The target was Stage 0 sporulation protein A homolog from Anaerocolumna, possibly a single domain of it.

Target sequence: MYKVLVVDDEPIAVESVVYMIKKNFESIDIVGTSRSGKDAIEKAHNLHPDIIIMDINMPGMNGLDAMKEIRLHIPNVSFIVISAYDYFAEAEVMGIEEYILKPVKEVKFIETLNRALSKIILAPMLFGHKS

Starting nanobody binder, numbered sequentially like the target: QVQLVESGGGLVQAGGSLRLSCAASGSISGSLDMGWYRQAPGKQRDFLAVILYEGSADYADSVKGRFTISRDNAKNTAYLQMNSLKVEDTAVYYCAAVDTRRSSHVYWGQGTQVTVSS

This is the structural model for those sequences.
Amino acid sequence: MYKVLVVDDEPIAVESVVYMIKKNFESIDIVGTSRSGKDAIEKAHNLHPDIIIMDINMPGMNGLDAMKEIRLHIPNVSFIVISAYDYFAEAEVMGIEEYILKPVKEVKFIETLNRALSKIILAPMLFGHKS
Amino acid sequence: QVQLVESGGGLVQAGGSLRLSCAASGSISGSLDMGWYRQAPGKQRDFLAVILYEGSADYADSVKGRFTISRDNAKNTAYLQMNSLKVEDTAVYYCAAVDTRRSSHVYWGQGTQVTVSS
């Protein structure tokens, strides 16, 4: 089972992502959900997810800062960013592998999550800083 | 259960080409992502290429421009076209597959020997 943590400050957004995962994937254990950057850091530490689906714009700590902090302690975690805004340049500098602009269409989400899972399993040494 | 069988290995002169095939059979859900790897004697298994069920592919830097992965979903088969072969490409070549929607289990083939002579 792949361990996934879902992070978004909007409860409806979290529920939508959780629903899409449960509908389409038997291989995923949603180990937790979080509505803030600080809570996401704590849960990543405790739950050791393989993938974190991360919203960028959250009150207090934004998702970019949360991802930097999580990587200090879990360097192998993979991120899928979902955001209403184009942080593509910032995400690229951080080596973020997958980025989805809201609104999230189900086909795009499934393809993106499937790609992230396959990279973790089949090509782990390619992804991260160096391909 | 999914079974993978590689074929197309053999002896080839440097500069030559080979095409490897990996046929998947068994209980296939219709969404296999597949990859190619190699292992030379005394070395770790190296990633070469991956192809997703929808057709997108990615490659190790060491083989970009020389190797091409492709697939035929009707046959549940992945191919590795290897061009401009070098003696350093001598290895056992392995296929792997995963159905990421259903499981984290990776299926492996038994491998096929590729030997590149100068």

All structures were computed, and each replacement's effect was inferred from those predictions rather than measured.

The first candidate combined D33->R in the binder's CDR1 with V98->A in CDR3, and seemed to diminish predicted affinity greatly. D33 had hydrogen-bonded to N114 and S118 on a target helix, while V98 had rested against target I121 and L122. The replacements reversed a charge and trimmed a hydrophobic group, but no reliable complex emerged to show which mattered. The starting design remained the baseline.

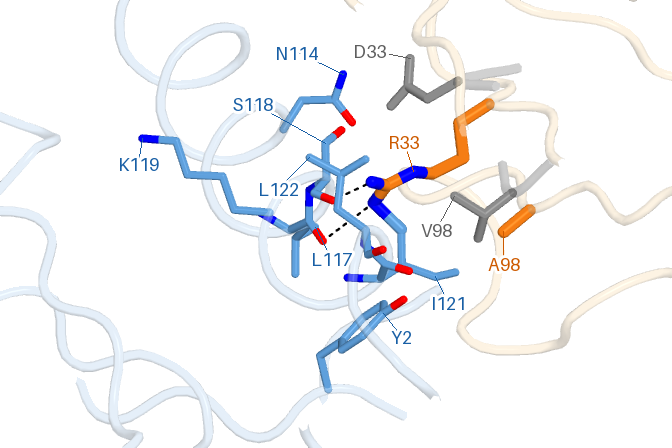
D33->R and V98->A near target N114, S118, I121 and L122, with old side chains gray, new ones orange and target residues blue. Throughout, dashed lines are the polar contacts of just the one model drawn; some don't hold up in repeat predictions, and the text doesn't count them.

Carrying G35->N in CDR1 and S103->R in CDR3, the binder was predicted to attach much less firmly. G35 had only grazed target L122, and S103 had grazed target Y2 and S27. Both replacements added bulk that may have been hard to accommodate, but the model could not place this binder with confidence.

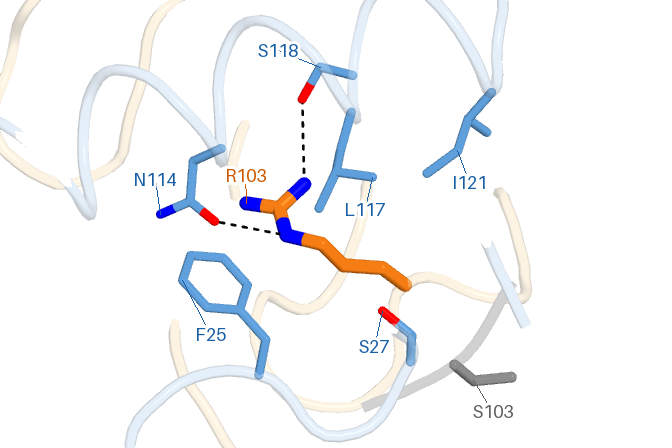
S103->R near target F25, S27 and I121.

For D33->E with S103->P, the computed effect on binding was strongly unfavorable. Again there was no dependable pose. Glutamate kept the charge of binder D33 but extended its reach, while proline restricted the CDR3 backbone, and either could have disturbed the fit.

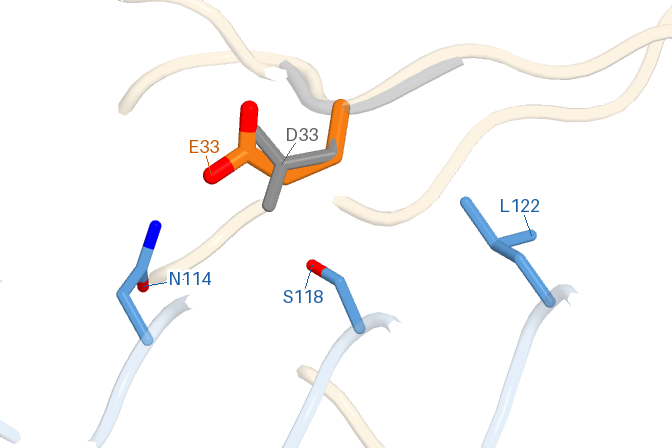
D33->E near target N114, S118 and L122, with the variant laid onto the earlier pose.

R101->F and S104->T, both in CDR3, were predicted to make a tighter binder than the baseline. R101 had lain against target F25. F101 also reached target I110 and N114 while keeping the backbone-to-backbone hydrogen bonds with target E26 and S27. T104 gave up serine's hydrogen bond to the target M1 backbone and nestled against M1 and Y2. Broader nonpolar contact plausibly helped, though the two contributions could not be separated. This pair entered the baseline.

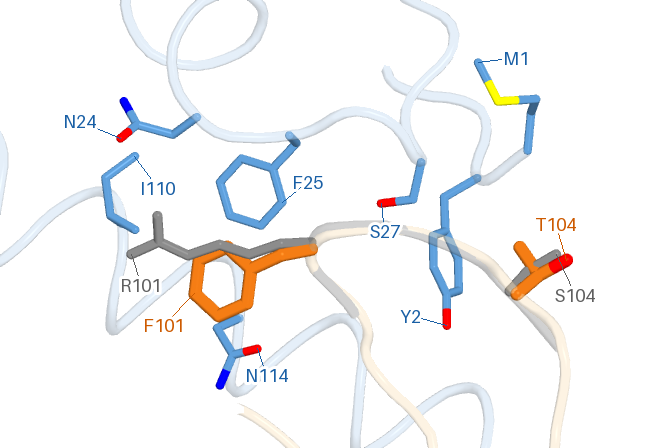
R101->F and S104->T among target M1, Y2, F25, I110 and N114.

With D33->H and, in CDR2, D58->M, modelled affinity decreased. H33 still touched target S118 but lacked aspartate's hydrogen bond to it. M58 extended its contact from target L126 to K119 and F127, yet binder T100 lost its backbone bond to target S27, and F101 left target F25. The added packing apparently did not repay these losses.

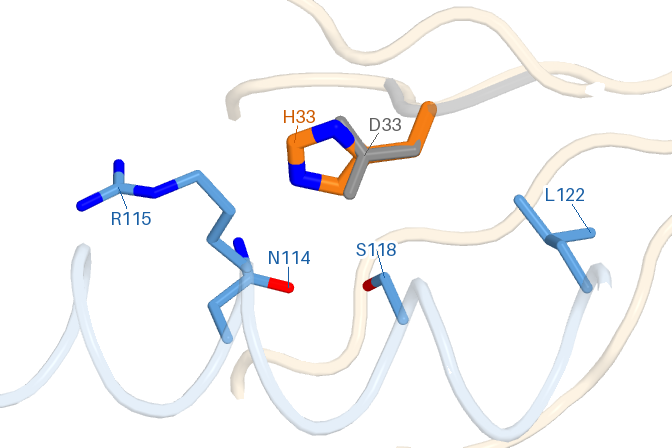
D33->H near target N114, R115 and S118, with the old binder laid onto the new pose.

The variant with L52->Q in CDR2 and T104->W was predicted to be a far worse binder than the baseline. Q52 kept leucine's contact with target R115 and added a bond to its backbone. W104, however, lay against target S27, N114, L117, S118 and I121 instead of M1 and Y2. The pose shifted, and binder T100 lost its hydrogen bonds to target S27 and N114, suggesting that the large ring competed for its site.

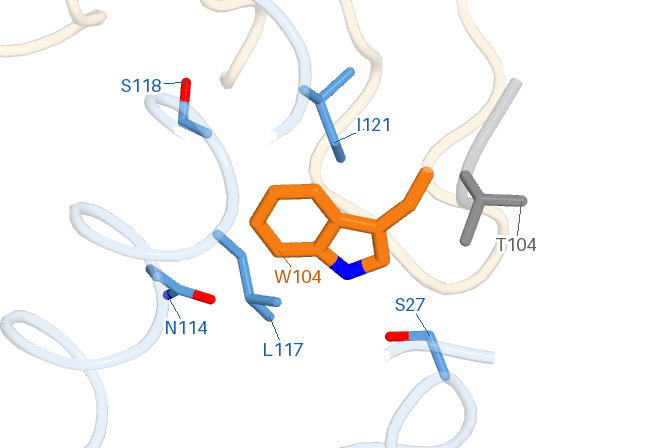
T104->W among target S27, N114, L117, S118 and I121, with the old binder laid onto the new pose.

A96->V with T104->A, both in CDR3, seemed to weaken predicted binding severely. A96 had only brushed target L122, whereas T104 had sat against target M1 and Y2. Crowding at the first position or lost packing at the second was conceivable, but no trustworthy complex was available to decide.

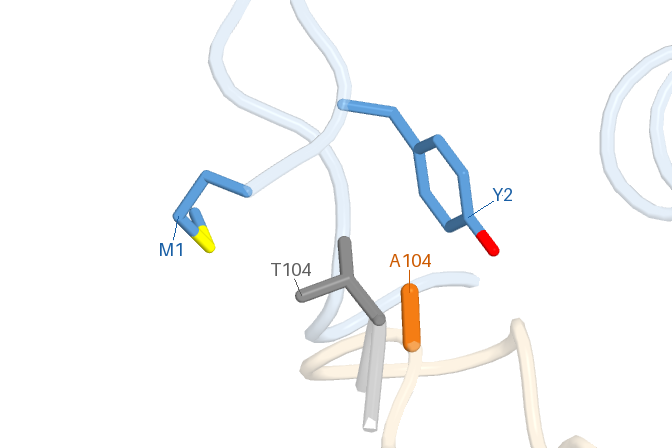
T104->A beside target M1 and Y2, with the variant laid onto the earlier pose.

Carrying M34->F in CDR1 and T100->V in CDR3, the binder was expected to attach more firmly. F34, like methionine, scarcely reached target L122. V100 traded threonine's hydrogen bond with target N114 for packing against it, and retained the contacts with target Y2, L117 and S118 and the backbone bond to S27. Binder Y53 also gained contact with target N114. The fit may have become snugger, though neither replacement could be credited alone. Both were carried forward.

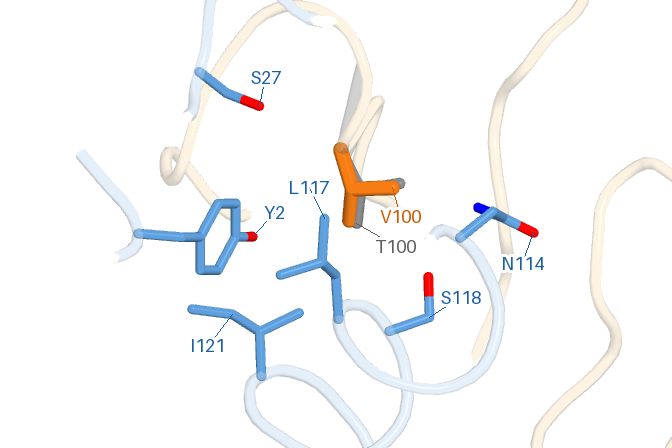
T100->V among target Y2, S27, N114, L117 and S118.

The computed effect of F34->I with V98->F was unfavorable. I34 made no lasting target contact. F98 added target S118 to valine's partners, I121 and L122, but binder D33 lost its hold on S118, and framework Y37 lost its hydrogen bond to the target L122 backbone. The ring probably intruded on neighboring interactions.

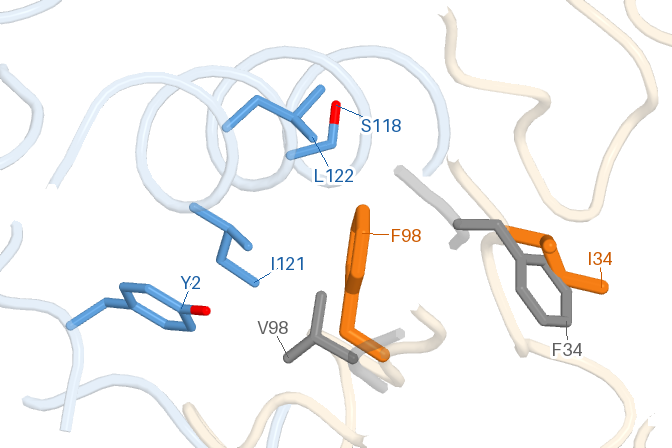
V98->F and F34->I near target S118, I121 and L122.

L52->Y with H105->T in CDR3 likely made a tighter binder, according to the model. Leucine had touched only target R115, whereas tyrosine spread across R115, S118 and K119. An aromatic ring can lie along the long side chains of arginine and lysine, which offered a reasonable explanation. Binder position 105 had no consistent target contact before or after, though an indirect effect remained possible. Both joined the baseline.

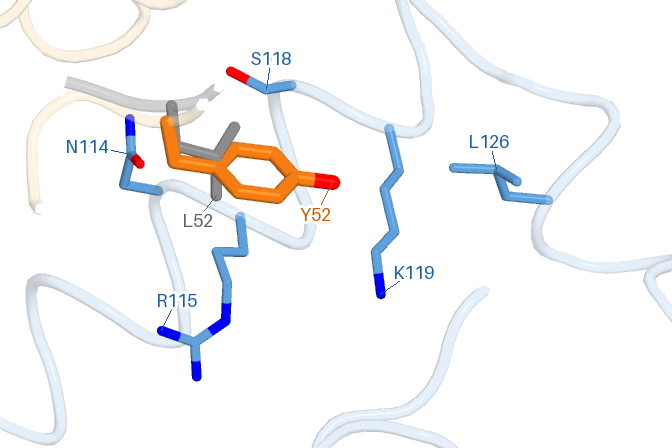
L52->Y beside target R115, S118 and K119.

With V98->A and S103->E, predicted affinity roughly matched the baseline. A98 kept target L122 but lost I121, which binder V100 picked up, perhaps compensating. E103 stayed at the fringe, near target Y2 and S27. Alanine's tolerance here cast suspicion on D33->R in the first candidate, although the backgrounds differed. The baseline was kept.

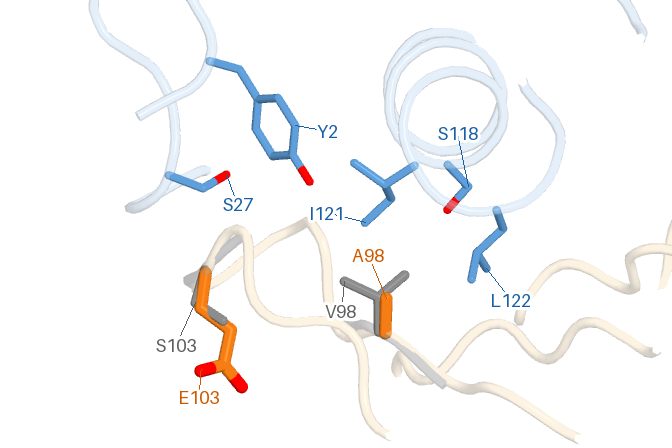
V98->A and S103->E near target Y2, S27, I121 and L122.

The variant with Y52->S and, in CDR3, R102->S was modelled as a much worse binder than the baseline. S52 held none of tyrosine's contacts with target R115, S118 and K119, and S102 lost arginine's faint touch on target E26 and S27. The pose moved, and binder D33 and Y53 both lost target N114. Removing the ring seemed the likelier cause, given its broader contact.

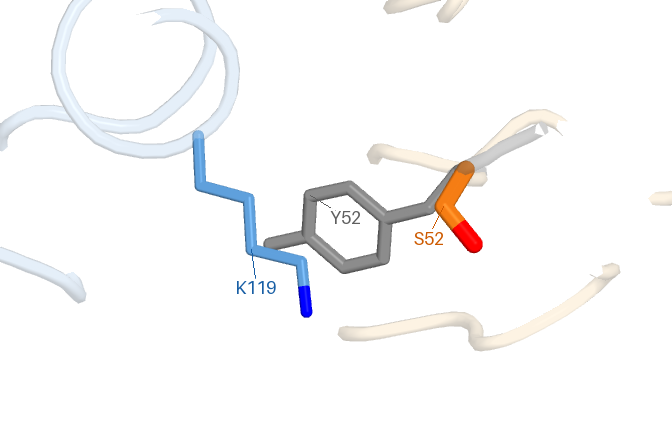
Y52->S near target K119, with the old binder laid onto the new pose.

D33->E with S103->V appeared to lower predicted affinity sharply. E33 kept the hydrogen bond to target N114 but lost the one to S118, while V103 remained peripheral. Aspartate's shorter reach may have suited bridging both target residues, although one lost bond did not clearly explain so large a drop.

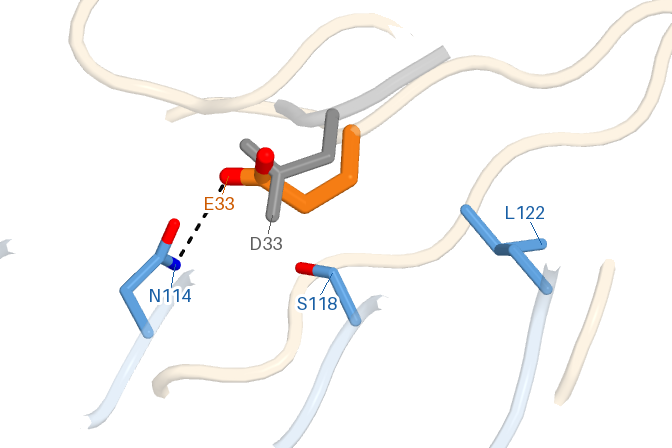
D33->E beside target N114, S118 and L122.

Carrying S56->V in CDR2 and V100->N, the binder was predicted to attach about as firmly as the baseline. V56 turned a glancing contact with target R115 into packing. N100 kept the backbone bond to target S27 and formed hydrogen bonds with Y2, N114 and S118, so this site seemed to accept polar as well as nonpolar side chains. Meanwhile, binder D58 lost its salt bridge to target K119, and V98 lost target I121. Neither replacement was retained.

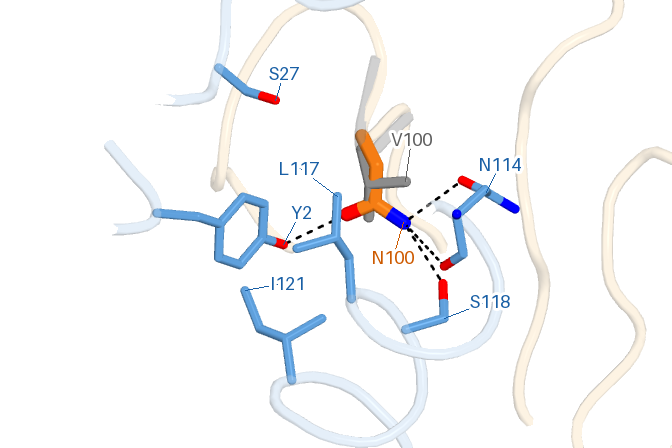
V100->N among target Y2, S27, N114, L117 and S118.

For S103->G with T104->I, the computed effect was essentially null. G103 stayed marginal, and I104 occupied threonine's place against target M1 and Y2, suggesting that a branched shape mattered more there than a hydroxyl. The baseline stood.

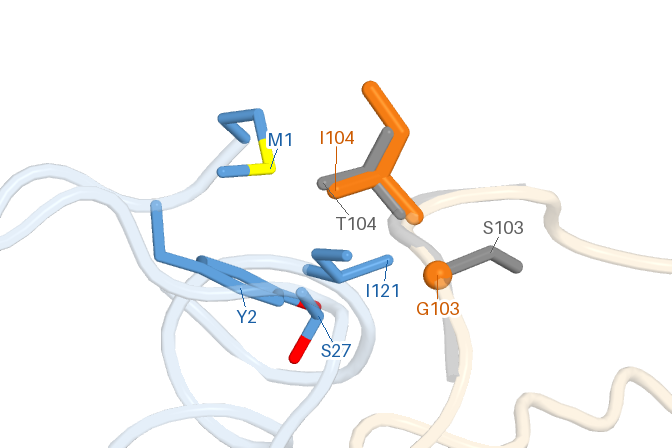
T104->I and S103->G near target M1, Y2 and S27.

Y52->L with F101->R, restoring two starting residues, was predicted to make a looser binder. L52 retained only target R115. R101 gained hydrogen bonds to target S27 and N114 but gave up the ring's packing on I110 and N114. The result supported keeping the aromatic pair without separating their contributions.

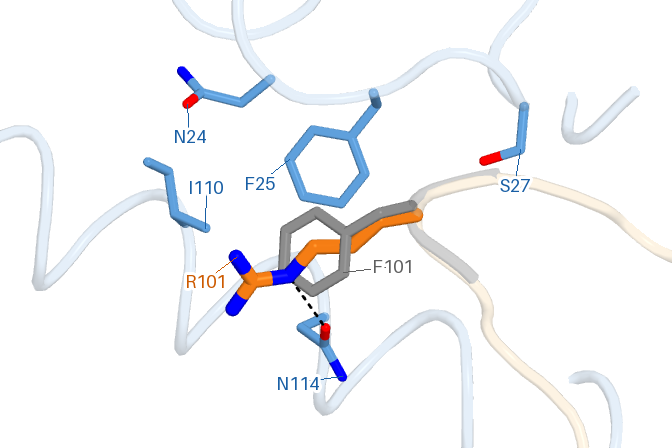
F101->R near target F25, S27, I110 and N114.

The best design overall carried M34->F, L52->Y, T100->V, R101->F, S104->T and H105->T. It had a confidently modelled interface and was predicted to bind far better than the start.

Final binder sequence: QVQLVESGGGLVQAGGSLRLSCAASGSISGSLDFGWYRQAPGKQRDFLAVIYYEGSADYADSVKGRFTISRDNAKNTAYLQMNSLKVEDTAVYYCAAVDVFRSTTVYWGQGTQVTVSS

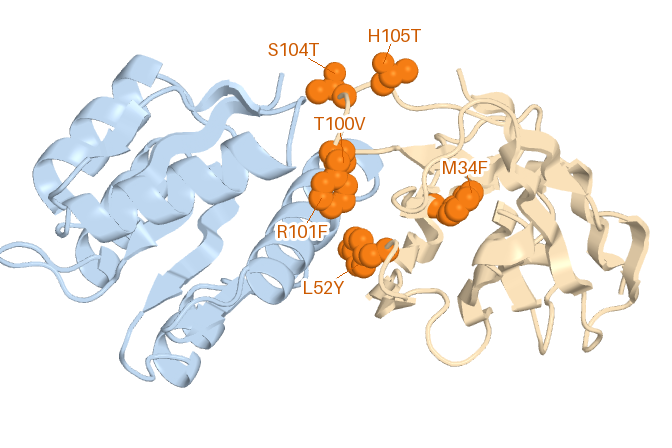
The final complex, with the target pale blue, the binder pale orange and side chains differing from the start as orange spheres.

Overall, the predictions favored covering the target's helical face from I110 to L126 while CDR3 reached its N-terminus and the F25–S27 loop. They favored aromatic rings at binder 52, across target R115, S118 and K119, and at 101, against target F25 and I110. Aspartate was preferred at binder 33, bonding to target N114 and S118, since every candidate that replaced it fared worse, albeit always alongside another change. Compact side chains suited CDR3: valine or alanine at 98, valine or asparagine at 100, and threonine or isoleucine at 104.

In the final model, binder Y37, F47, V50, V98 and V106 covered the hydrophobic target stretch from I121 to L126, while binder E54 and D58 paired with target R115 and K119. The predictions argued against large rings at binder 98 or 104, serine at 52, and longer side chains at 33. Candidates with N35, V96, A104, or arginine, proline or valine at 103 also fared poorly, although paired replacements left the blame uncertain.